# Fitting a nanobody to an acidic site on FLJC2902T_24980

How can a binder grip a surface where carboxylates sit among leucines and a tyrosine? The nonpolar groups invite burial, while the acids need water or polar partners. This site on the Flavobacterium nucleoid-associated protein FLJC2902T_24980 poses that problem.

Target: MFGDIMGMMGKLKETQQKMEDTKKRLDTVLIDEESNDGLLKITLTANRKVKSITIDDTLLEDKEQLEDYLVLVMNKAIEKATNVNEAELGAVAKDGMPNIPGMDMFK

Starting nanobody: EVQLVESGGGVVQPGGSLRLSCVASRIFARLDIMAWYRQTPGNQRDWLATILRSGATKYADSVKGRFTVSRDNAKNTVYLQMNSLRPEDTALYYCRDEIREYWGQGTLVTVSS

Folding the sequences together gives this model.
Amino acid sequence: MFGDIMGMMGKLKETQQKMEDTKKRLDTVLIDEESNDGLLKITLTANRKVKSITIDDTLLEDKEQLEDYLVLVMNKAIEKATNVNEAELGAVAKDGMPNIPGMDMFK
Amino acid sequence: EVQLVESGGGVVQPGGSLRLSCVASRIFARLDIMAWYRQTPGNQRDWLATILRSGATKYADSVKGRFTVSRDNAKNTVYLQMNSLRPEDTALYYCRDEIREYWGQGTLVTVSS
């Protein structure tokens, strides 16, 4: 009994470390999004930090037009980055879940 | 509600011309940033051209010099003039409002001898 509990606690600590390591690695995972015509391109990290924005000169002719493109592409980029972030962290959490005797009873 | 209706598709010989229309329905205060796409069976929709609110245009390399997009804001209509048509231009053609993300129903263009 004591050895089983200490083994489970060691596994949980290992999983916490893997989660932290994964969060750091996600800063190097790049997410690219663009408008369908390629006039606006945005790159984020999987932690949703903006790395670059590329704007075609034709968008500069109309401020509202540029603002509308920015909103559209940025929201798509944020959602894509969020999906990657949650999938990566969720996979680490699920893999690290110890098989604890009786855990199924607590469902 | 009906947002975009394409028309003007049909059967045309190689080397021929065709003009497509896309009418944007009544709810919008103005015709927004519009684009034309095409799709062949089993493939994704390919971007062809964009016309900005100012009338400035951008074209895919595959159609540059042969296709011309234009707009008539008073009629809430966007046009695609297609010249020097080839059999590989055979596709379902769609207009799209790029900001509101609405698609039309498509109009079929067939280029065959």

Every structure and binding outcome here comes from calculation, and none from experiment. Numbering is sequential along each chain, without an antibody scheme. Target residues are marked as such; all others belong to the binder. Each variant is made from the template, the best design so far, which changes only when a variant beats it.

## T50→Y and K58→S

Q: What happens when CDR2 gains a tyrosine and trades a lysine for serine?

A: Predicted affinity is far lower. In the template, T50 hydrogen-bonds to target D37, while K58 lies against target L39 and forms a salt bridge with target D56. The variant cannot be placed reliably. Tyrosine may crowd the site, and serine cannot supply the charge, but their effects are not separated.

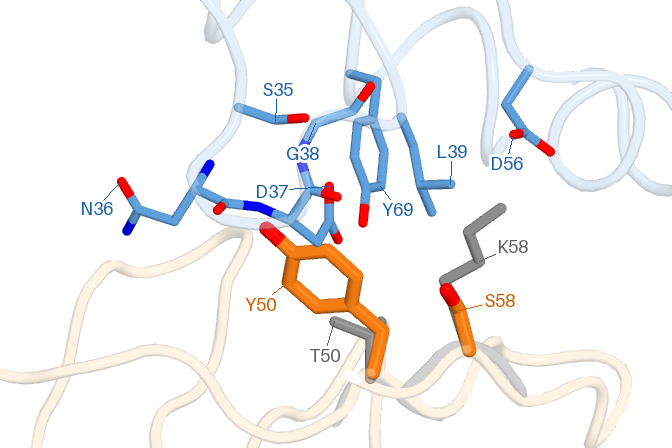
T50→Y and K58→S laid onto the template's pose near target D37, L39 and D56, with old side chains gray, new ones orange and target residues blue. Here and below, any dashes link polar atoms that lie close in one sampled model; some don't hold up in repeat predictions, and the text doesn't count them.

## L52→I and R53→K

Q: How do a leucine isomer and a different positive residue fare in CDR2?

A: The calculation strongly disfavors them and finds no dependable pose. L52 originally rests against target T58, L59 and Q65. R53 makes a backbone hydrogen bond to target Q65 and a salt bridge with target D68. Both substitutions preserve chemical class, which suggests that shape matters at one or both positions.

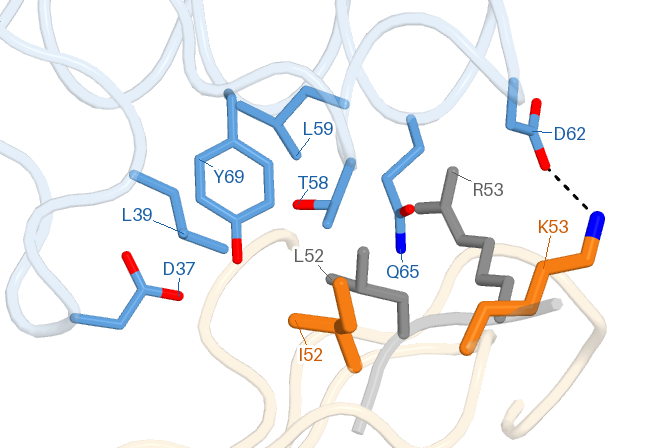
L52→I and R53→K with target T58, L59, D62 and Q65.

## I33→L and T50→L

Q: What does leucine do at these CDR1 and CDR2 positions?

A: Computed binding goes down sharply, and the binder's placement becomes uncertain. The template's I33 sits against target Q65 and Y69, a fit that different branching could disturb. Leucine at 50 also lacks a hydroxyl, perhaps leaving target D37 covered without a partner.

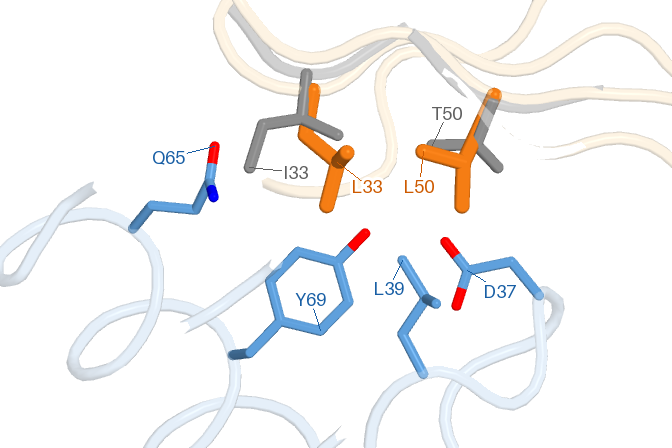
I33→L and T50→L laid onto the template's pose near target D37, L39, Q65 and Y69.

## T57→I and I99→L

Q: What follows from isoleucine in CDR2 and leucine in CDR3?

A: Predicted affinity is higher, and this variant becomes the template. Position 57 has no persistent target contact before or after, and L99 meets target D68 and Y69 just as I99 did. Leucine may fit that helix more comfortably, but the contacts neither explain the gain nor assign it to one substitution.

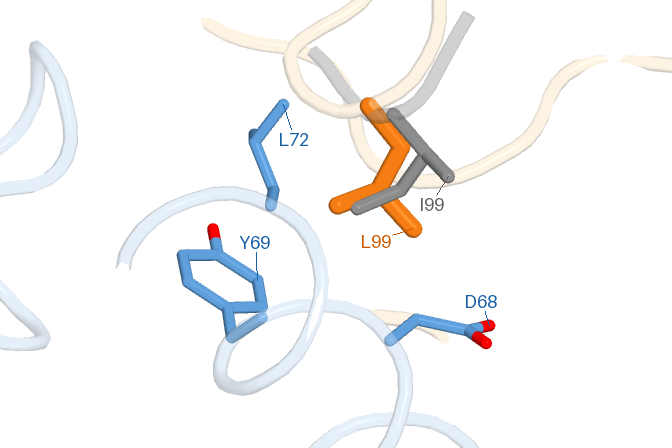
I99→L with target D68, Y69 and L72.

## D32→G and E98→Q

Q: What is the effect of replacing two acids with glycine and glutamine?

A: Computed binding goes up, so both substitutions are carried forward. E98 holds a negative charge near target D37, whereas Q98 hydrogen-bonds to target D37 and Y69 and leans on that tyrosine. Turning repulsion into hydrogen bonding is a plausible cause. G32 only grazes target Q65, yet removing D32, which has no steady contact, could also help near an acidic surface.

Elsewhere, Y37 gains a hydrogen bond to the backbone of target N36, A56 meets target E61, and K58 meets target T58. In exchange, L52 leaves target Q65, R53 loses its salt bridge with target D68, and S54 loses its hydrogen bond to target E61.

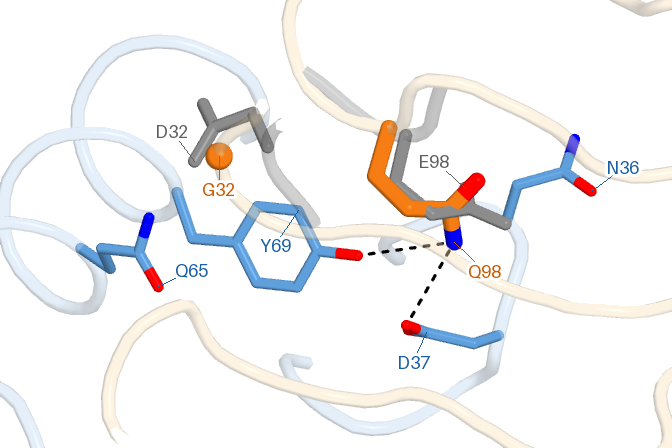
E98→Q and D32→G with target N36, D37, Q65 and Y69.

## R53→T and K58→R

Q: How does CDR2 respond to threonine at 53 and arginine at 58?

A: This variant is heavily disfavored by the calculation, with no trustworthy pose. The template's R53 contacts target Q65, and K58 lies along target L39, D56 and T58. Threonine removes a positive charge and may alter the backbone. Arginine keeps the charge at 58, but its broader tip may fit poorly.

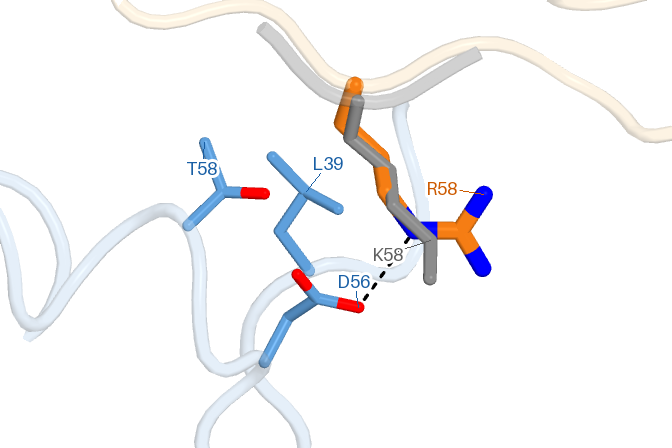
K58→R with target L39, D56 and T58.

## S54→R, I57→N and L99→G

Q: What comes of combining arginine and asparagine in CDR2 with glycine in CDR3?

A: Predicted affinity is much lower, and no clear binding mode emerges. Beforehand, S54 skims target E61 and D62, I57 skims target T58, and L99 covers target D68 and Y69. Glycine removes that cover, which may outweigh any attraction between the new arginine and the nearby acids. Either CDR2 substitution could also contribute.

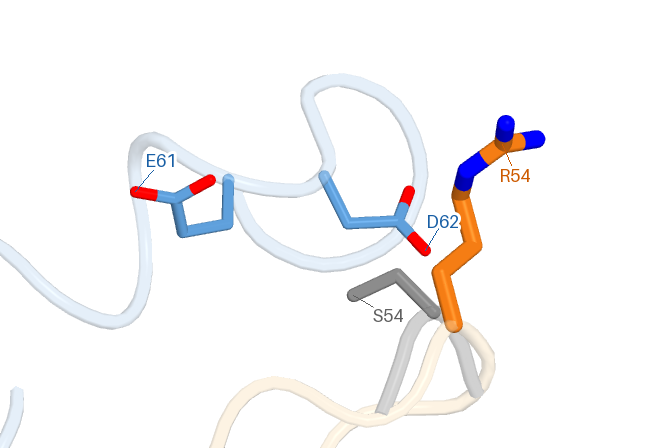
S54→R laid onto the template's pose near target E61 and D62.

## R53→Y and K58→W

Q: What if aromatic rings replace two positive residues?

A: Computed binding goes far down, without a reliable pose. The template uses R53 at target Q65 and K58 in the salt bridge with target D56. The rings offer more nonpolar surface but no positive charge, so weaker electrostatic attraction and crowding are both plausible.

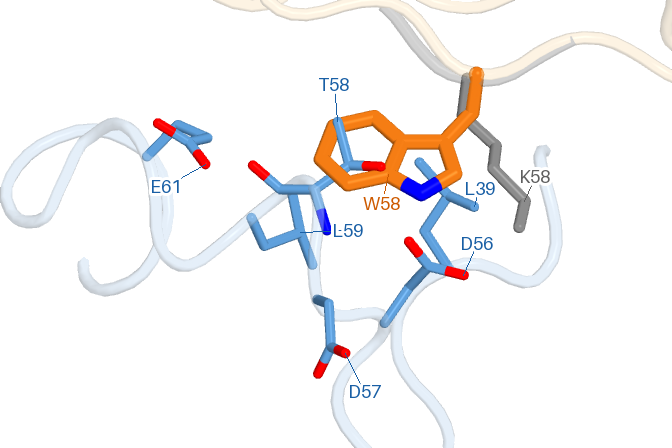
K58→W laid onto the template's pose near target L39, D56 and T58.

## G32→L and S54→A

Q: How do leucine and alanine fare at two lightly contacting positions?

A: They are strongly disfavored by the calculation, which cannot settle the binder's position. G32 only brushes target Q65, as S54 does target E61 and D62, so the old contacts explain little. CDR1 may lack room for leucine, or the serine hydroxyl may suit its acidic surroundings.

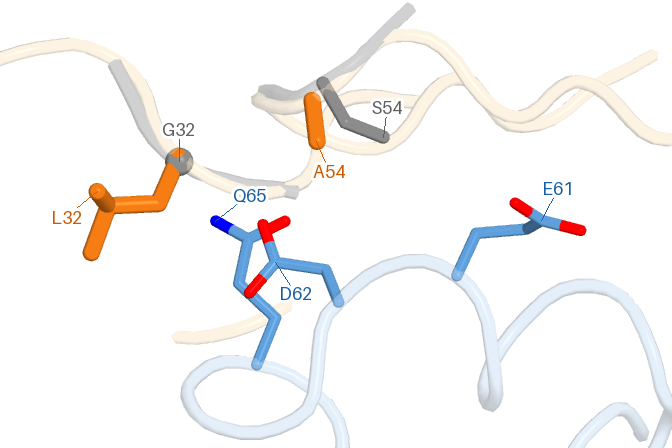
S54→A and G32→L laid onto the template's pose near target E61, D62 and Q65.

## I33→L and R53→S

Q: What happens when two neighbors of target Q65 become leucine and serine?

A: Predicted affinity is far lower, and the docking is uncertain. The template's I33 nestles against target Q65 and Y69, while R53 meets that same glutamine. Changing both may loosen this patch. I33→L has now appeared in two disfavored variants, though never alone.

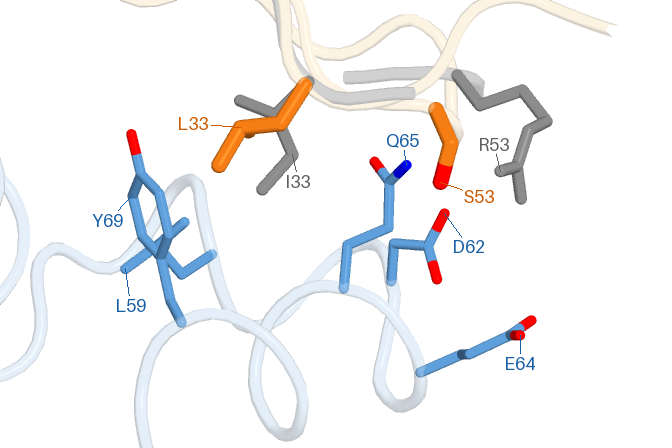
R53→S and I33→L laid onto the template's pose near target E64, Q65 and Y69.

## S54→N and I57→D

Q: What do an amide and an acid do in CDR2?

A: Computed binding goes down steeply, leaving no credible pose. S54 and I57 make only glancing contacts, the first with target E61 and D62 and the second with target T58. This acidic region may repel the new aspartate, though asparagine could also disturb the loop.

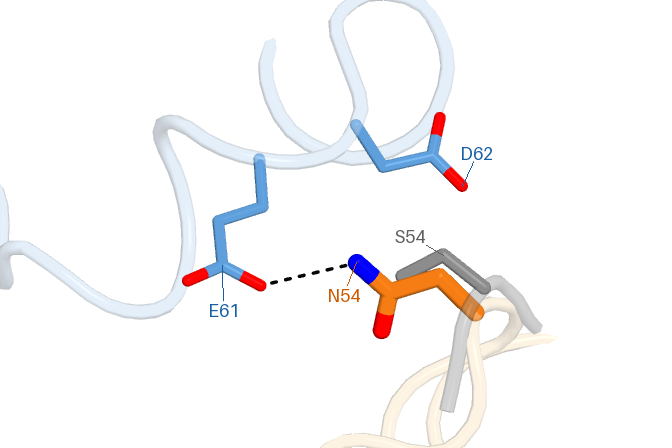
S54→N with target E61 and D62.

## L52→Q and I57→M

Q: How do glutamine and methionine compare with two branched hydrocarbon side chains?

A: The calculation disfavors them by a wide margin. L52 presses against target T58 and L59, but Q52 only grazes target T58, E61 and Q65, and M57 loses the light touch on target T58. The binder shifts: R30 reaches target E64 and D68, and R53 meets target D62, while I33 leaves target Q65 and Y37 loses its hydrogen bonds to target N36. A nonpolar residue at 52 may help seat the whole interface.

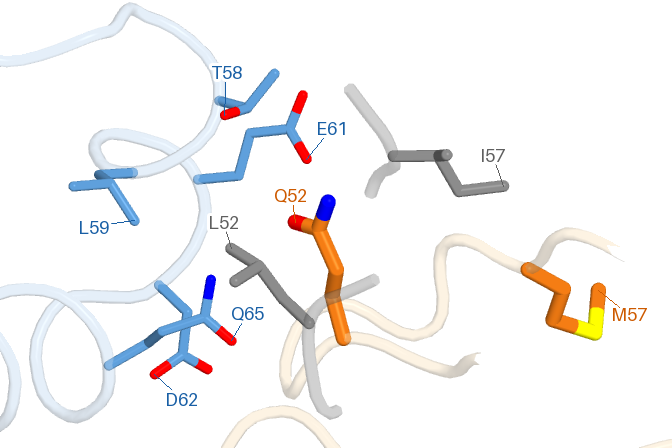
L52→Q and I57→M with target T58, L59, E61 and Q65.

## F28→D, A29→G and R30→S

Q: What results from rewriting part of CDR1 as aspartate, glycine and serine?

A: The variant is favored by the calculation and becomes the template. None of these positions contacts the target steadily, before or after, and the only contact gained is S54 against target D62. An indirect effect on loop shape is possible, but the contacts leave the gain largely unexplained.

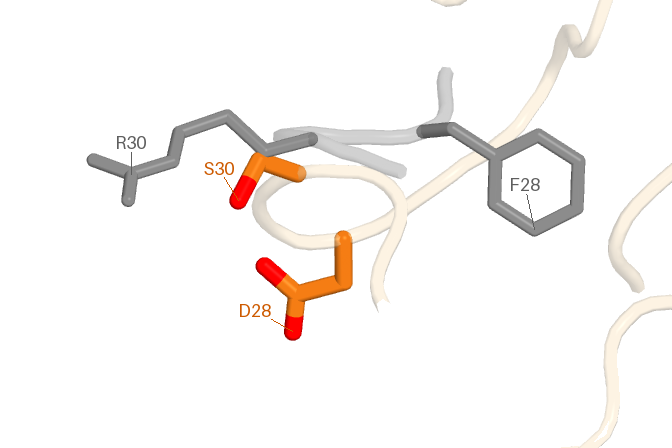
R30→S and F28→D, with no target residue close enough to draw.

## L52→I, A56→V and Q98→L

Q: What happens with isoleucine, valine and leucine at three contacting positions?

A: Predicted affinity is much lower, with no dependable placement. In the template, L52 lies against target T58, L59 and D62, A56 meets target E61, and Q98 hydrogen-bonds to target D37 and Y69. A leucine side chain cannot make those bonds, and branching near the backbone at 52 and 56 may also strain CDR2.

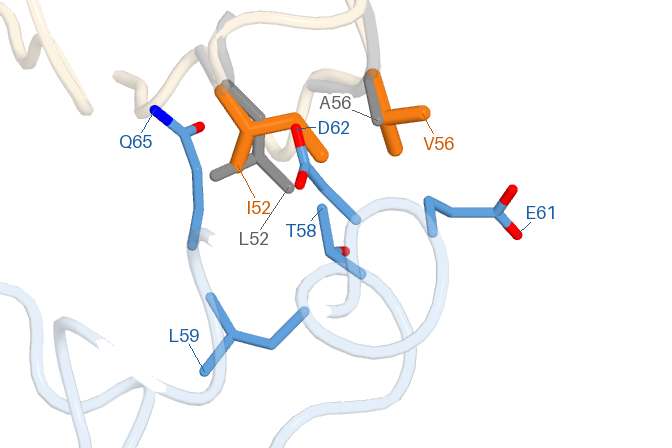
L52→I and A56→V laid onto the template's pose near target T58, L59, E61 and D62.

## I33→N and I57→L

Q: What if one isoleucine becomes asparagine and another leucine?

A: Computed binding goes down greatly. N33 keeps the contact with target Y69 but loses target Q65, while position 57 still just brushes target T58. Y37 loses a hydrogen bond to target N36, R53 loses its backbone bond to target Q65, and A56 leaves target E61. New contacts, from L52 to target Q65 and Y69 and from R53 to target D62, apparently do not compensate. Position 33 seems the likelier cause, though it is not isolated.

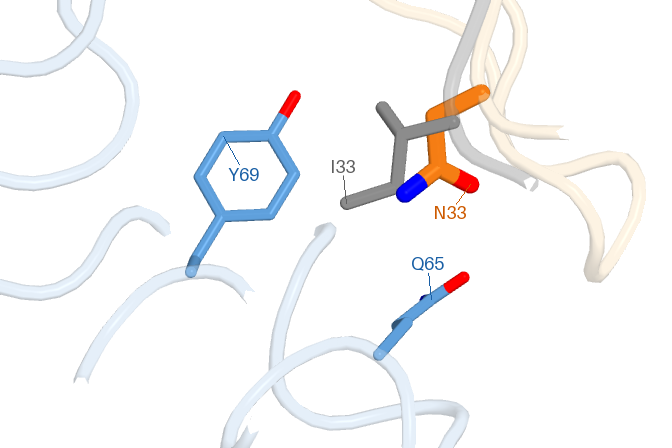
I33→N with target Q65 and Y69.

## G32→P and A56→L

Q: How do proline in CDR1 and leucine in CDR2 fare?

A: Predicted affinity is lower. P32 grazes target Q65 as glycine does, and L56 adds target T58 to its contact with target E61. Y37 settles against target N36 and L52 against target Q65, but L52 leaves target L59 and S54 leaves target D62. The larger residue may displace its neighbors, or proline may constrain CDR1.

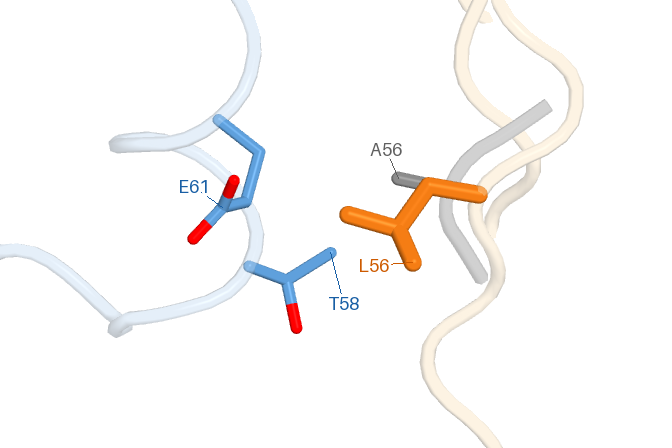
A56→L with target T58 and E61.

## The design with F28→D, A29→G, R30→S, D32→G, T57→I, E98→Q and I99→L

These seven substitutions give the best design overall. Its predicted affinity is far higher than the starting nanobody's, and its interface is modelled with moderate confidence.

Final sequence: EVQLVESGGGVVQPGGSLRLSCVASRIDGSLGIMAWYRQTPGNQRDWLATILRSGAIKYADSVKGRFTVSRDNAKNTVYLQMNSLRPEDTALYYCRDQLREYWGQGTLVTVSS

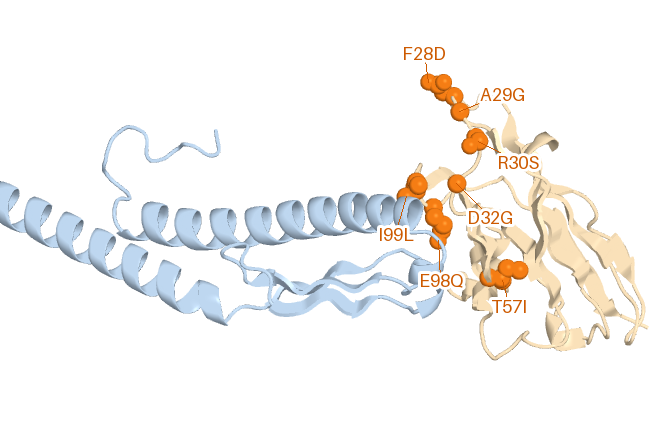
The whole final complex, with the target pale blue, the binder pale orange and side chains that differ from the start as orange spheres.

## What this target wants from a binder

The predictions favor polar partners for the target's loops: Y37 at target N36, the small hydroxyl of T50 and the neutral amide of Q98 at target D37, and lysine at 58 for target D56. W47 and R96 add packing against target D37 and N36, respectively. On the helix, the final model has salt bridges from R53 to target E64 and from E101 to target K76.

They also favor closely fitted nonpolar side chains: I33 against target Q65 and Y69, L52 against target T58 and L59, and L99 against target D68 and Y69. Small residues at 32, 54 and 56 appear to suit the margins.

The calculation argues against an acid facing target D37, added bulk at 50 or 56, polar residues at 33 or 52, and replacement of R53 or K58. Even swapping leucine and isoleucine deserves caution. Because substitutions always come in groups here, each single-position preference remains an inference.